The starting design is a 68-residue minibinder modelled against a bacterial amidohydrolase family protein. All structures and binding effects described here are computed, and none has been measured.

Target sequence: MNDGHSERQSARGRAEVIGSKDLTVIFHSAQRFISTLVLDGVLERFPKLTGGVIELGAGWVPDTIRRLDHAVDIWSRSEPYLAGFKRKPSEQFQDQLRFTPYPFEDVGQLIRESMPDLYLFSSDYPHAEGGRDPIGRFTRALDGVPATQQAAFFAGNSRTLYPTL

Starting design: MDLNKKKKSFTIIFKFKFGEIELTYSDPENVTQKEIDEVYKDLKAFHEKVKKVIGDKNLKLELEIEPL

The two are predicted to dock like this:
Amino acid sequence: MNDGHSERQSARGRAEVIGSKDLTVIFHSAQRFISTLVLDGVLERFPKLTGGVIELGAGWVPDTIRRLDHAVDIWSRSEPYLAGFKRKPSEQFQDQLRFTPYPFEDVGQLIRESMPDLYLFSSDYPHAEGGRDPIGRFTRALDGVPATQQAAFFAGNSRTLYPTL
Amino acid sequence: MDLNKKKKSFTIIFKFKFGEIELTYSDPENVTQKEIDEVYKDLKAFHEKVKKVIGDKNLKLELEIEPL
């Protein structure tokens, strides 16, 4: 069956059916994509390249950063091109990547476990009609985060993705 | 917004079943055509590799190039 090549996956105006199983595993593809992008040296080779990871959640990001930093540190001896990295994965993330957490993800905790510059507001929580009160949910999760970092989340952090404005 | 303004850039969009990853190459000082060609070639090869890594043979690659 050749159902998976349907143009519907990319077609504007069509709602994808998102079930509970999709939500719990959708991040696996994003994590694999970003991990491969970093470990293959794409971001290292092209520091002007930026990436937005949109509507794929961000709960996986802090642990992924730690794993990638460890992987580069550990495998540098057996994979010499990793030893040539001038920026470790966490630095490449901070310089070049931005993520949109879902409203149900605790963005304050994501910031505390990683870096504040990484996260962008988006209300398009998995096409389920934006979810319930996304601004309010993020605002509550940001309680105790410095006001400048909160402003960056809602607006300023997107500057990295669109630097020529 | 600086209307004087946008420089060369291009965006490659990798569409998933839900969500997307957008990779943008931009340089306000000026991106050379050599740099654009190098990045594009690298990302095309990466696209073929990453489809295998994540098992999505239908992962799309869309290129947007903004004029000078």

The binder's second strand pairs with a target strand, with binder residues 20, 22 and 24 forming backbone hydrogen bonds to target Ile54, Gly52 and Thr50. Binder Phe14, Phe16, Ile21, Leu23 and Phe46 cover a hydrophobic patch around target Phe33 and Leu37. The binder's helix makes salt bridges to target Asp40, Arg45 and Lys48, while a loop carrying Phe18 reaches toward target Glu55 and Pro126.

Every substitution is in the binder, and each candidate is built from, and compared with, the best design so far.

## Candidate 1

Q: What follows from Leu23Gln in the pairing strand and Lys49Glu in the helix?

A: The pair is strongly disfavored by the calculation, which finds no reliable pose. Leu23 had rested on target Leu37, and Lys49 had formed a salt bridge with target Asp40. A polar amide on a greasy surface and an acid facing another acid could each be responsible.

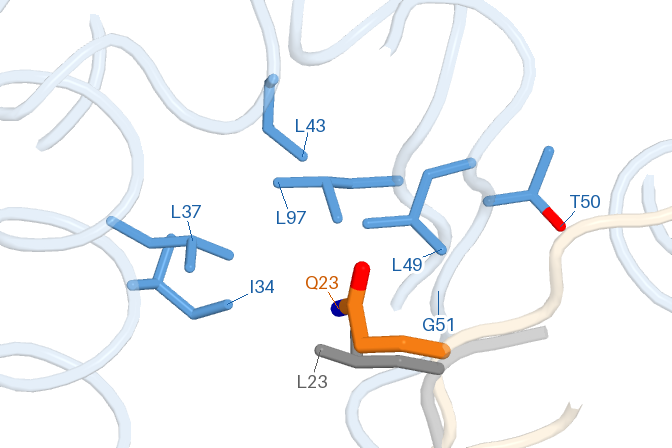
Leu23Gln near target Leu37 and Leu49, with the old side chain gray, the new one orange and target residues blue. Only one of the repeated predictions is pictured each time, with dashes for its possible hydrogen bonds; some don't hold up in repeat predictions, and the text doesn't count them.

## Candidate 2

Q: How does the design fare with Ile21Tyr in the pairing strand and Phe46Leu in the helix?

A: It is a poorer predicted binder. Ile21 had nestled among target Phe33, Ile34, Val53 and Leu56, but tyrosine retains only Val53, suggesting that its long, flat ring fits badly. Leu46 still meets target Phe33, Thr36 and Leu37, though its smaller size may also matter.

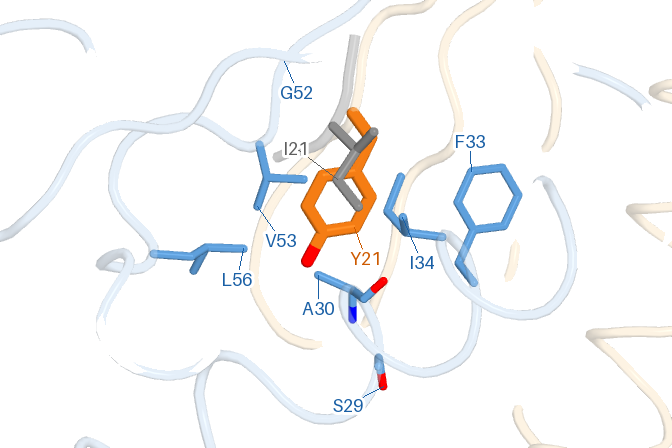
Ile21Tyr with target Phe33, Ile34, Val53 and Leu56.

## Candidate 3

Q: What if Ile21Tyr comes with Phe16Leu in the loop and Val39Lys in the helix?

A: These substitutions are predicted to diminish binding greatly. The pose shifts, and Leu16 only grazes target Leu56, whereas phenylalanine had also covered target Ser29 and Phe33. Tyr21 hydrogen-bonds to the backbone of target Ala30 but loses Ile34 and Leu56. Lys39 keeps valine's contact with target Phe46, so the disturbed hydrophobic packing at 16 and 21 seems the likelier cause.

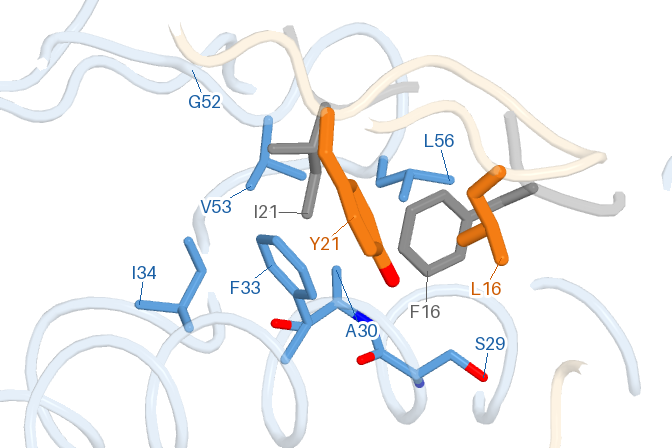
Ile21Tyr and Phe16Leu with target Ser29, Ala30, Phe33 and Leu56.

## Candidate 4

Q: What do the strand substitutions Leu23Lys and Tyr25Phe do alongside Phe46Leu?

A: They give a much poorer predicted binder, with no dependable pose. Lysine brings a charge to the position facing target Leu37, where burial would probably be costly. The candidate also removes the hydroxyl from Tyr25, which lay against target Lys48 and Leu49, and shrinks residue 46, so the cause is not isolated.

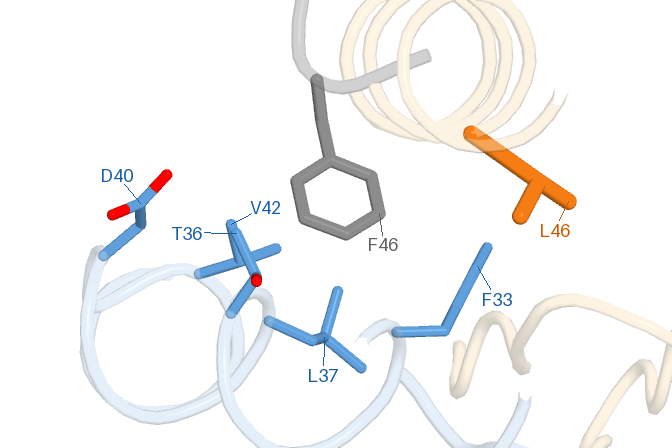
Phe46Leu, with the variant laid onto the earlier design's pose, beside target Phe33, Thr36 and Leu37.

## Candidate 5

Q: How do Phe14Met in the first strand and Ile21Val and Leu23Ile in the second compare?

A: The calculation disfavors them, although all remain hydrophobic. In a shifted pose, Met14 still touches target Phe33, and Ile23 adds target Phe33 and Leu49. The shorter Val21, however, gains target Ala30 while losing Ile34 and Leu56, and binder Phe16 comes off target Phe33. Shape appears to matter as well as hydrophobicity.

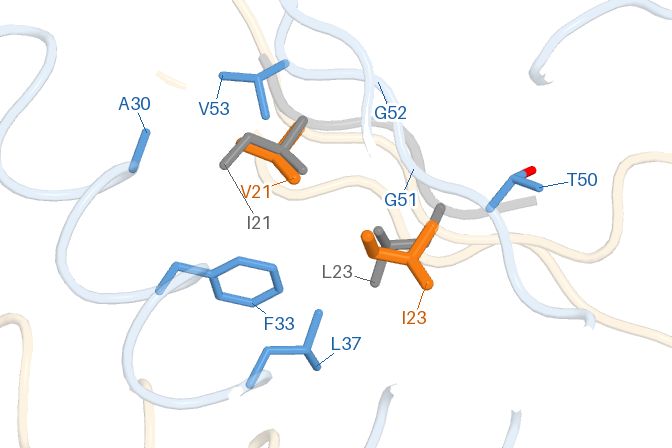
Ile21Val and Leu23Ile with target Ala30, Phe33, Leu37 and Val53.

## Candidate 6

Q: What is the effect of Gly19Val in the loop, Leu23Tyr in the strand and Leu43Phe in the helix?

A: Together they are predicted to diminish binding sharply. Each enlarged residue gains neighbors: Val19 packs against target Leu56, Tyr23 adds target Thr50 and Gly51, and Phe43 adds target Val42. Yet the binder moves, and its Phe16, Lys17 and Phe18 all lose contacts. The extra bulk may displace it, or the loop may need glycine's flexibility.

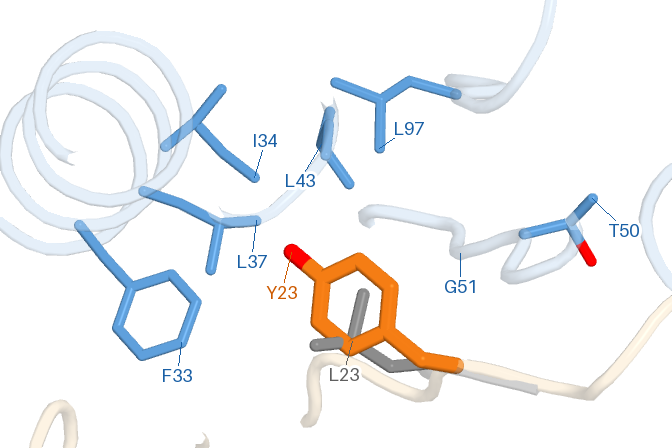
Leu23Tyr with target Leu37, Thr50 and Gly51.

## Candidate 7

Q: How does the calculation treat Glu20Tyr in the pairing strand and Leu59Glu in a later loop?

A: Predicted binding is about unchanged. Tyr20 preserves both the backbone hydrogen bond and the packing with target Ile54, as might be expected when pairing depends on the main chain. Glu59 trades target Phe33 for Ser29, suggesting that leucine's contact there is dispensable.

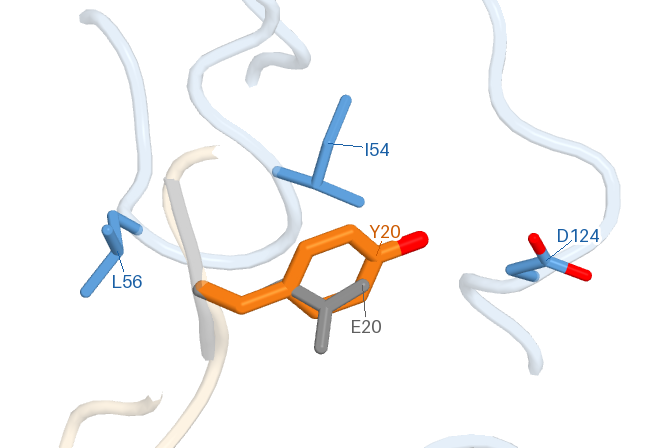
Glu20Tyr with target Ile54, Leu56 and Asp124.

## Candidate 8

Q: What happens when Ile21Val is combined with Phe46Tyr?

A: The result is a far poorer predicted binder. Tyr46 keeps phenylalanine's contacts and adds hydrogen bonds to target Asp40 and the backbone of target Thr36 and Leu37. Val21 again loses target Ile34 and Leu56, and binder Phe16 also loses Leu56. The new bonds may not repay the cost of burying a hydroxyl, or the weaker packing may outweigh them.

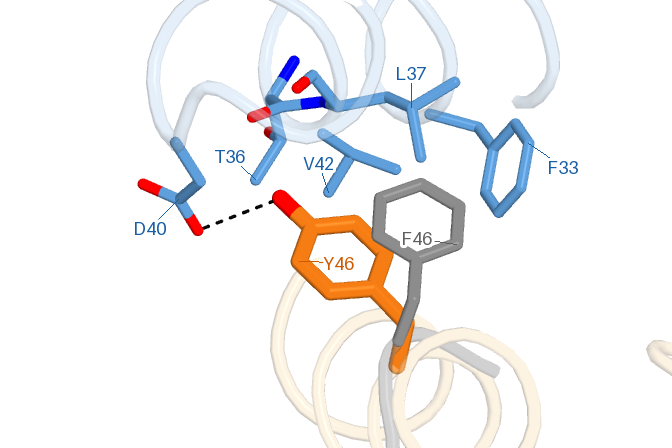
Phe46Tyr with target Phe33, Thr36, Leu37 and Asp40.

## Candidate 9

Q: What comes of Phe18Trp in the loop and Lys60His in the third strand?

A: The calculation has no real preference. Trp18 keeps target Ile18, Glu55 and Pro126, spreads onto target Asp22, Leu23 and Ile26, and hydrogen-bonds to target Tyr102 and the Glu55 backbone. Residue 60 has no lasting target contact either way. The contacts do not explain why the larger footprint brings no gain.

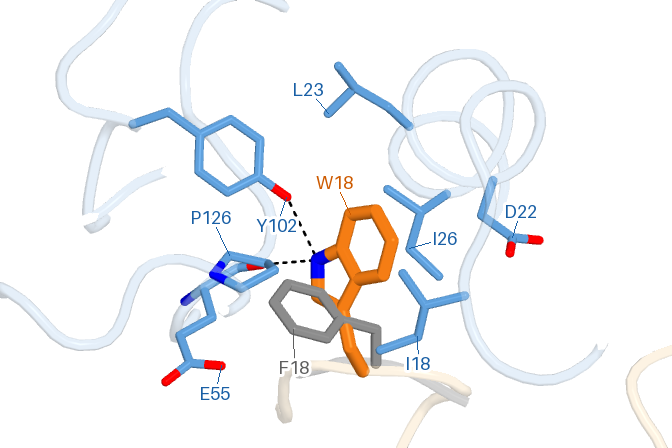
Phe18Trp with target Ile18, Ile26, Glu55, Tyr102 and Pro126.

## Candidate 10

Q: And Phe18Met together with Asp42Trp in the helix?

A: This is a comparable predicted binder. Met18 leaves target Glu55 and Pro126 for target Asp22, Leu23, Ile26 and Tyr102, so a ring seems unnecessary there. Trp42 gives up the salt bridge to target Arg45 but lies against target Val42, Arg45 and Phe46. Binder Glu38 now pairs with Arg45, which may compensate.

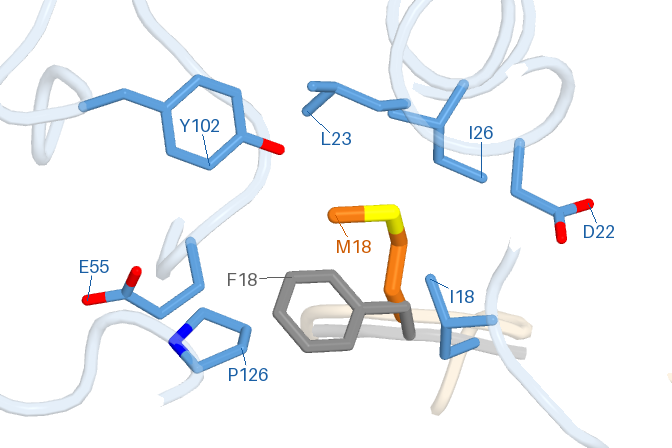
Phe18Met with target Ile18, Asp22, Leu23, Ile26 and Tyr102.

## Candidate 11

Q: What do the loop substitutions Pro28Thr and Asn58Phe do?

A: They are disfavored by the calculation. Neither original residue had a persistent target contact, and the replacements merely brush the target, Thr28 at Thr164 and Phe58 at Ser29. The salt bridge from binder Glu35 to target Lys48 disappears. The contacts explain little, though proline and asparagine may help shape their loops.

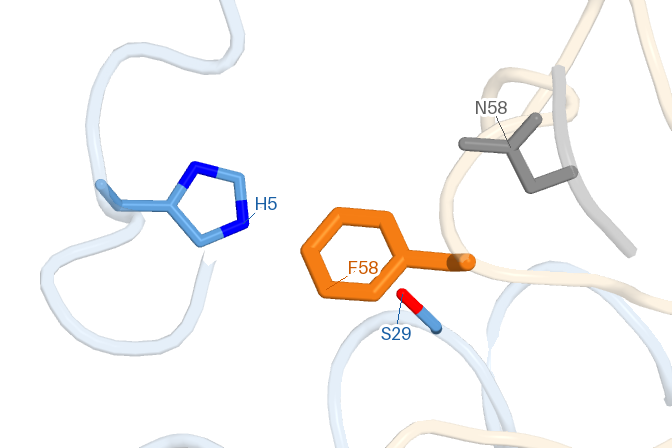
Asn58Phe, with the old binder laid onto the new pose, near target His5 and Ser29.

## Candidate 12

Q: How does the design respond to Met1Pro, Phe16Ile and Asp27Ile, all in loops?

A: It becomes a much poorer predicted binder. The pose shifts, and Ile16 touches target Ala30 and Leu56 but no longer Ser29 or Phe33. Ile27 forfeits aspartate's salt bridge to target Lys48, while residue 1 stays out of the interface. As with leucine, a smaller residue at 16 seems unable to span the patch, although the lost charge pair may contribute.

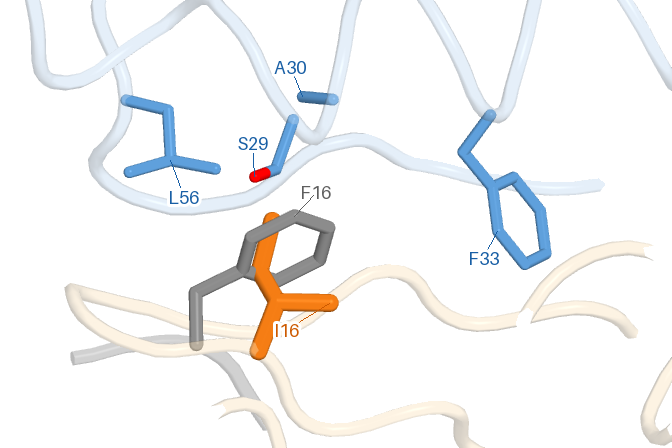
Phe16Ile with target Ser29, Ala30, Phe33 and Leu56.

## Candidate 13

Q: What follows from the strand substitutions Phe14Leu and Glu20Lys?

A: They are predicted to diminish binding. Leu14 still touches target Phe33, and Lys20 keeps its backbone bond and packing with target Ile54, so no lost contact accounts for the result. Leucine may support the hydrophobic cluster less well than a ring, or the charge reversal may be unwelcome.

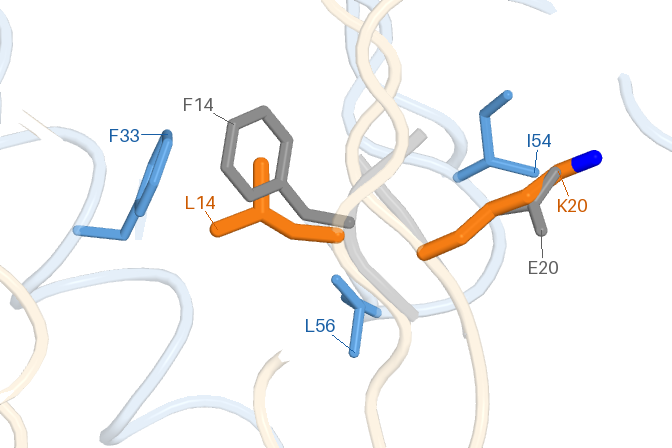
Glu20Lys and Phe14Leu with target Phe33, Ile54 and Leu56.

## Candidate 14

Q: What if Leu23Tyr is paired with its strand neighbor Glu22His?

A: Predicted binding stays about level. His22 maintains the backbone bond to target Gly52, Tyr23 extends from target Leu37 to Phe33, Leu49 and Gly51, and binder Ser26 gains a backbone bond to target Lys48. Tyrosine can therefore be accommodated at 23, which points to Gly19Val, Leu43Phe or the combination as the trouble in candidate 6.

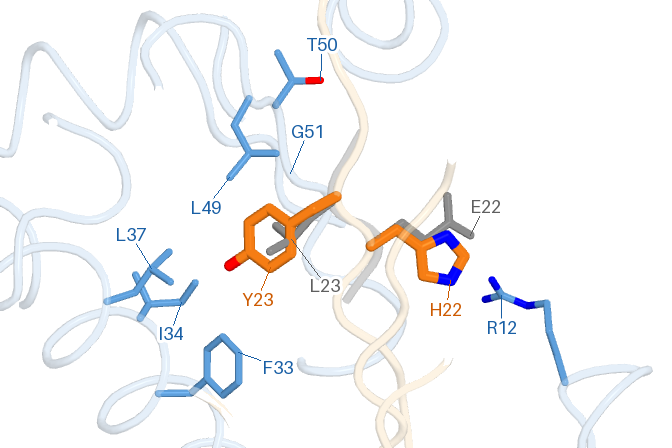
Leu23Tyr and Glu22His with target Phe33, Leu37, Leu49 and Gly51.

## Candidate 15

Q: How does Phe14Leu fare with Leu43Met in the helix?

A: The calculation strongly disfavors this pair. Met43 contacts target Leu37 in place of Leu49. Leu14 stays on target Phe33, but binder Phe16 loses that residue and binder Ile21 loses target Leu56. The drop exceeds that of candidate 13, which shares Phe14Leu, suggesting that methionine at 43 further unsettles the packing.

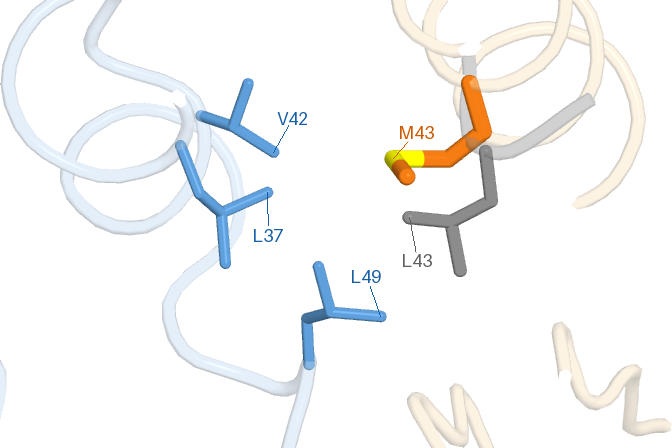
Leu43Met with target Leu37, Val42 and Leu49.

## Candidate 16

Q: What is the effect of Phe18Lys in the loop and Glu20Asn in the pairing strand?

A: They are predicted to boost binding, and this becomes the best design so far. Lys18 forms salt bridges with target Asp124 and Glu129, while also lying against target Ile18, Ile26 and Tyr102. Asn20 retains the backbone bond to target Ile54 and reaches target Arg12 and Gly13, and binder Lys15 gains hydrogen bonds to target Gly13 and Arg14. Adding a positive charge and removing a negative one plausibly suits this acidic region, though neither substitution is tested alone.

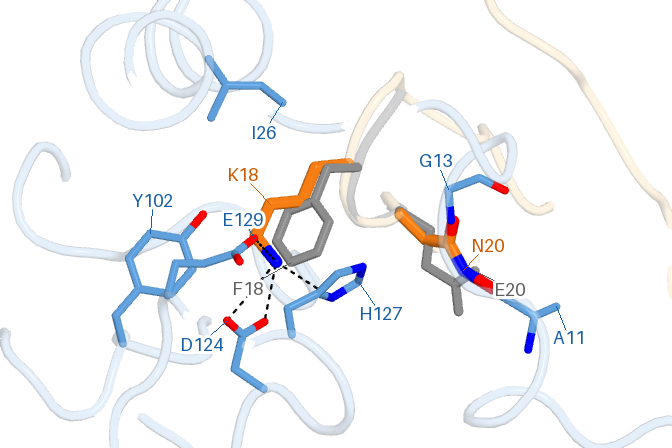
Phe18Lys and Glu20Asn with target Gly13, Ile26, Tyr102, Asp124 and Glu129.

## Candidate 17

Q: With Lys18 and Asn20 carried forward, what do Ile21Met and Glu22Tyr do in the pairing strand?

A: They make a far poorer predicted binder. Met21 keeps target Phe33, Ile34 and Val53 but exchanges Leu56 for Gly52. Tyr22 retains its backbone bond and leans on target Ile54, but lacks the hydrogen bond to target Tyr162 that Glu22 makes in the best design so far. Binder Lys15 also loses its new bonds. Flexible methionine may fill the site less snugly than isoleucine, though either substitution could contribute.

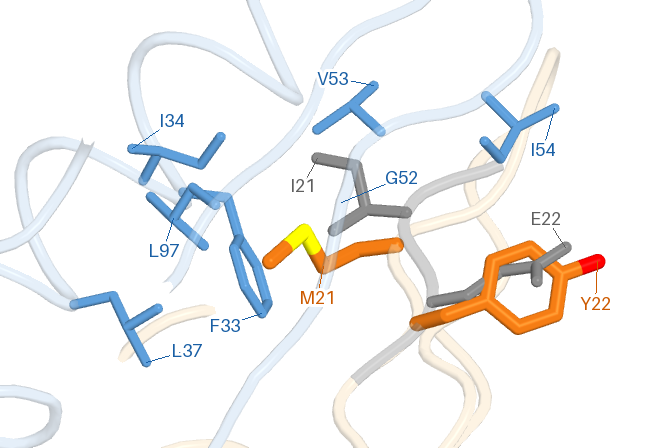
Ile21Met and Glu22Tyr with target Phe33, Ile34, Gly52, Val53 and Ile54.

## Candidate 18

Q: What comes of Asn30Leu in a loop, with Asp42Glu and Val53Ile in the helix?

A: The set is favored by the calculation and is carried forward. Glu42 preserves the salt bridge to target Arg45 and the contact with target Phe46. Ile53 keeps its hold on target Arg32 and adds Thr36, while Leu30, replacing an asparagine that skimmed target Lys48, makes no lasting contact. Binder Ser26 gains a backbone bond to target Lys48 and binder Glu38 settles against target Phe46, although binder Lys15 loses target Gly13. Slightly longer helix side chains may improve the fit, but the credit cannot be divided.

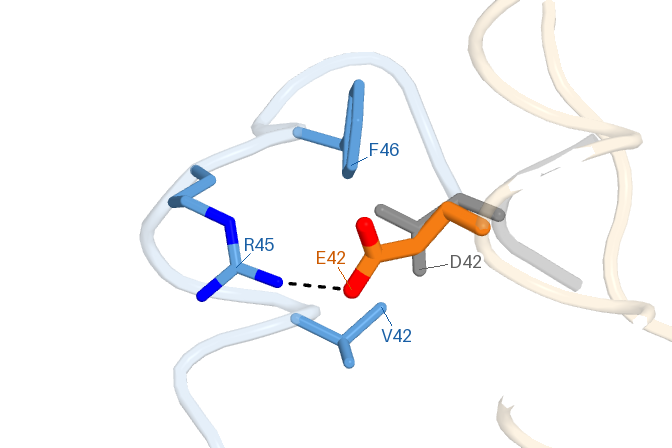
Asp42Glu with target Val42, Arg45 and Phe46.

## The resulting design

Candidate 18 is the best overall and a better predicted binder than the start, with a confidently modelled interface. It carries Phe18Lys, Glu20Asn, Asn30Leu, Asp42Glu and Val53Ile. In this model, binder Lys18 rests on target Ile26 and pairs with target Glu55, so its acidic partner varies between models.

Final sequence: MDLNKKKKSFTIIFKFKKGNIELTYSDPELVTQKEIDEVYKELKAFHEKVKKIIGDKNLKLELEIEPL

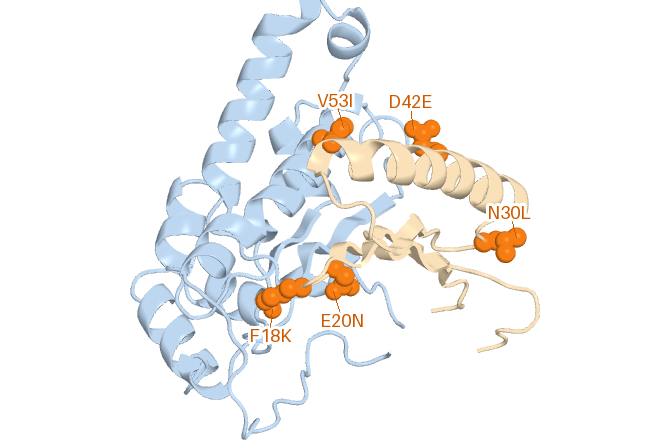
The final complex, with the target pale blue, the binder pale orange and side chains that differ from the start as orange spheres.

## What this target wants

The predictions favor a binder strand paired with the target's backbone from Lys48 to Ile54, next to a closely fitted hydrophobic cluster over target Phe33, Leu37, Leu49 and Leu56. In the binder, that means phenylalanine at 14, 16 and 46, isoleucine at 21 and leucine at 43. Every candidate altering one of these is disfavored, although always with other substitutions present. Position 23 suits leucine and can accept tyrosine.

Around the cluster, the favored designs match charges. Binder Lys18 faces the acidic region, with neutral Asn20 nearby, and binder Lys49 meets target Asp40. Binder acids at 27 and 35 meet target Lys48, and one at 42 meets target Arg45. Isoleucine at 53 covers target Arg32 and Thr36. Positions 18, 20, 42 and 59 tolerate quite different side chains.

The calculations argue against shrinking or reshaping the cluster, putting glutamine or lysine at 23, or placing an acid opposite target Asp40. They also suggest caution with binder Gly19, Pro28 and Asn58, despite their slight contact with the target. Extra contacts or hydrogen bonds alone are no assurance of better predicted binding.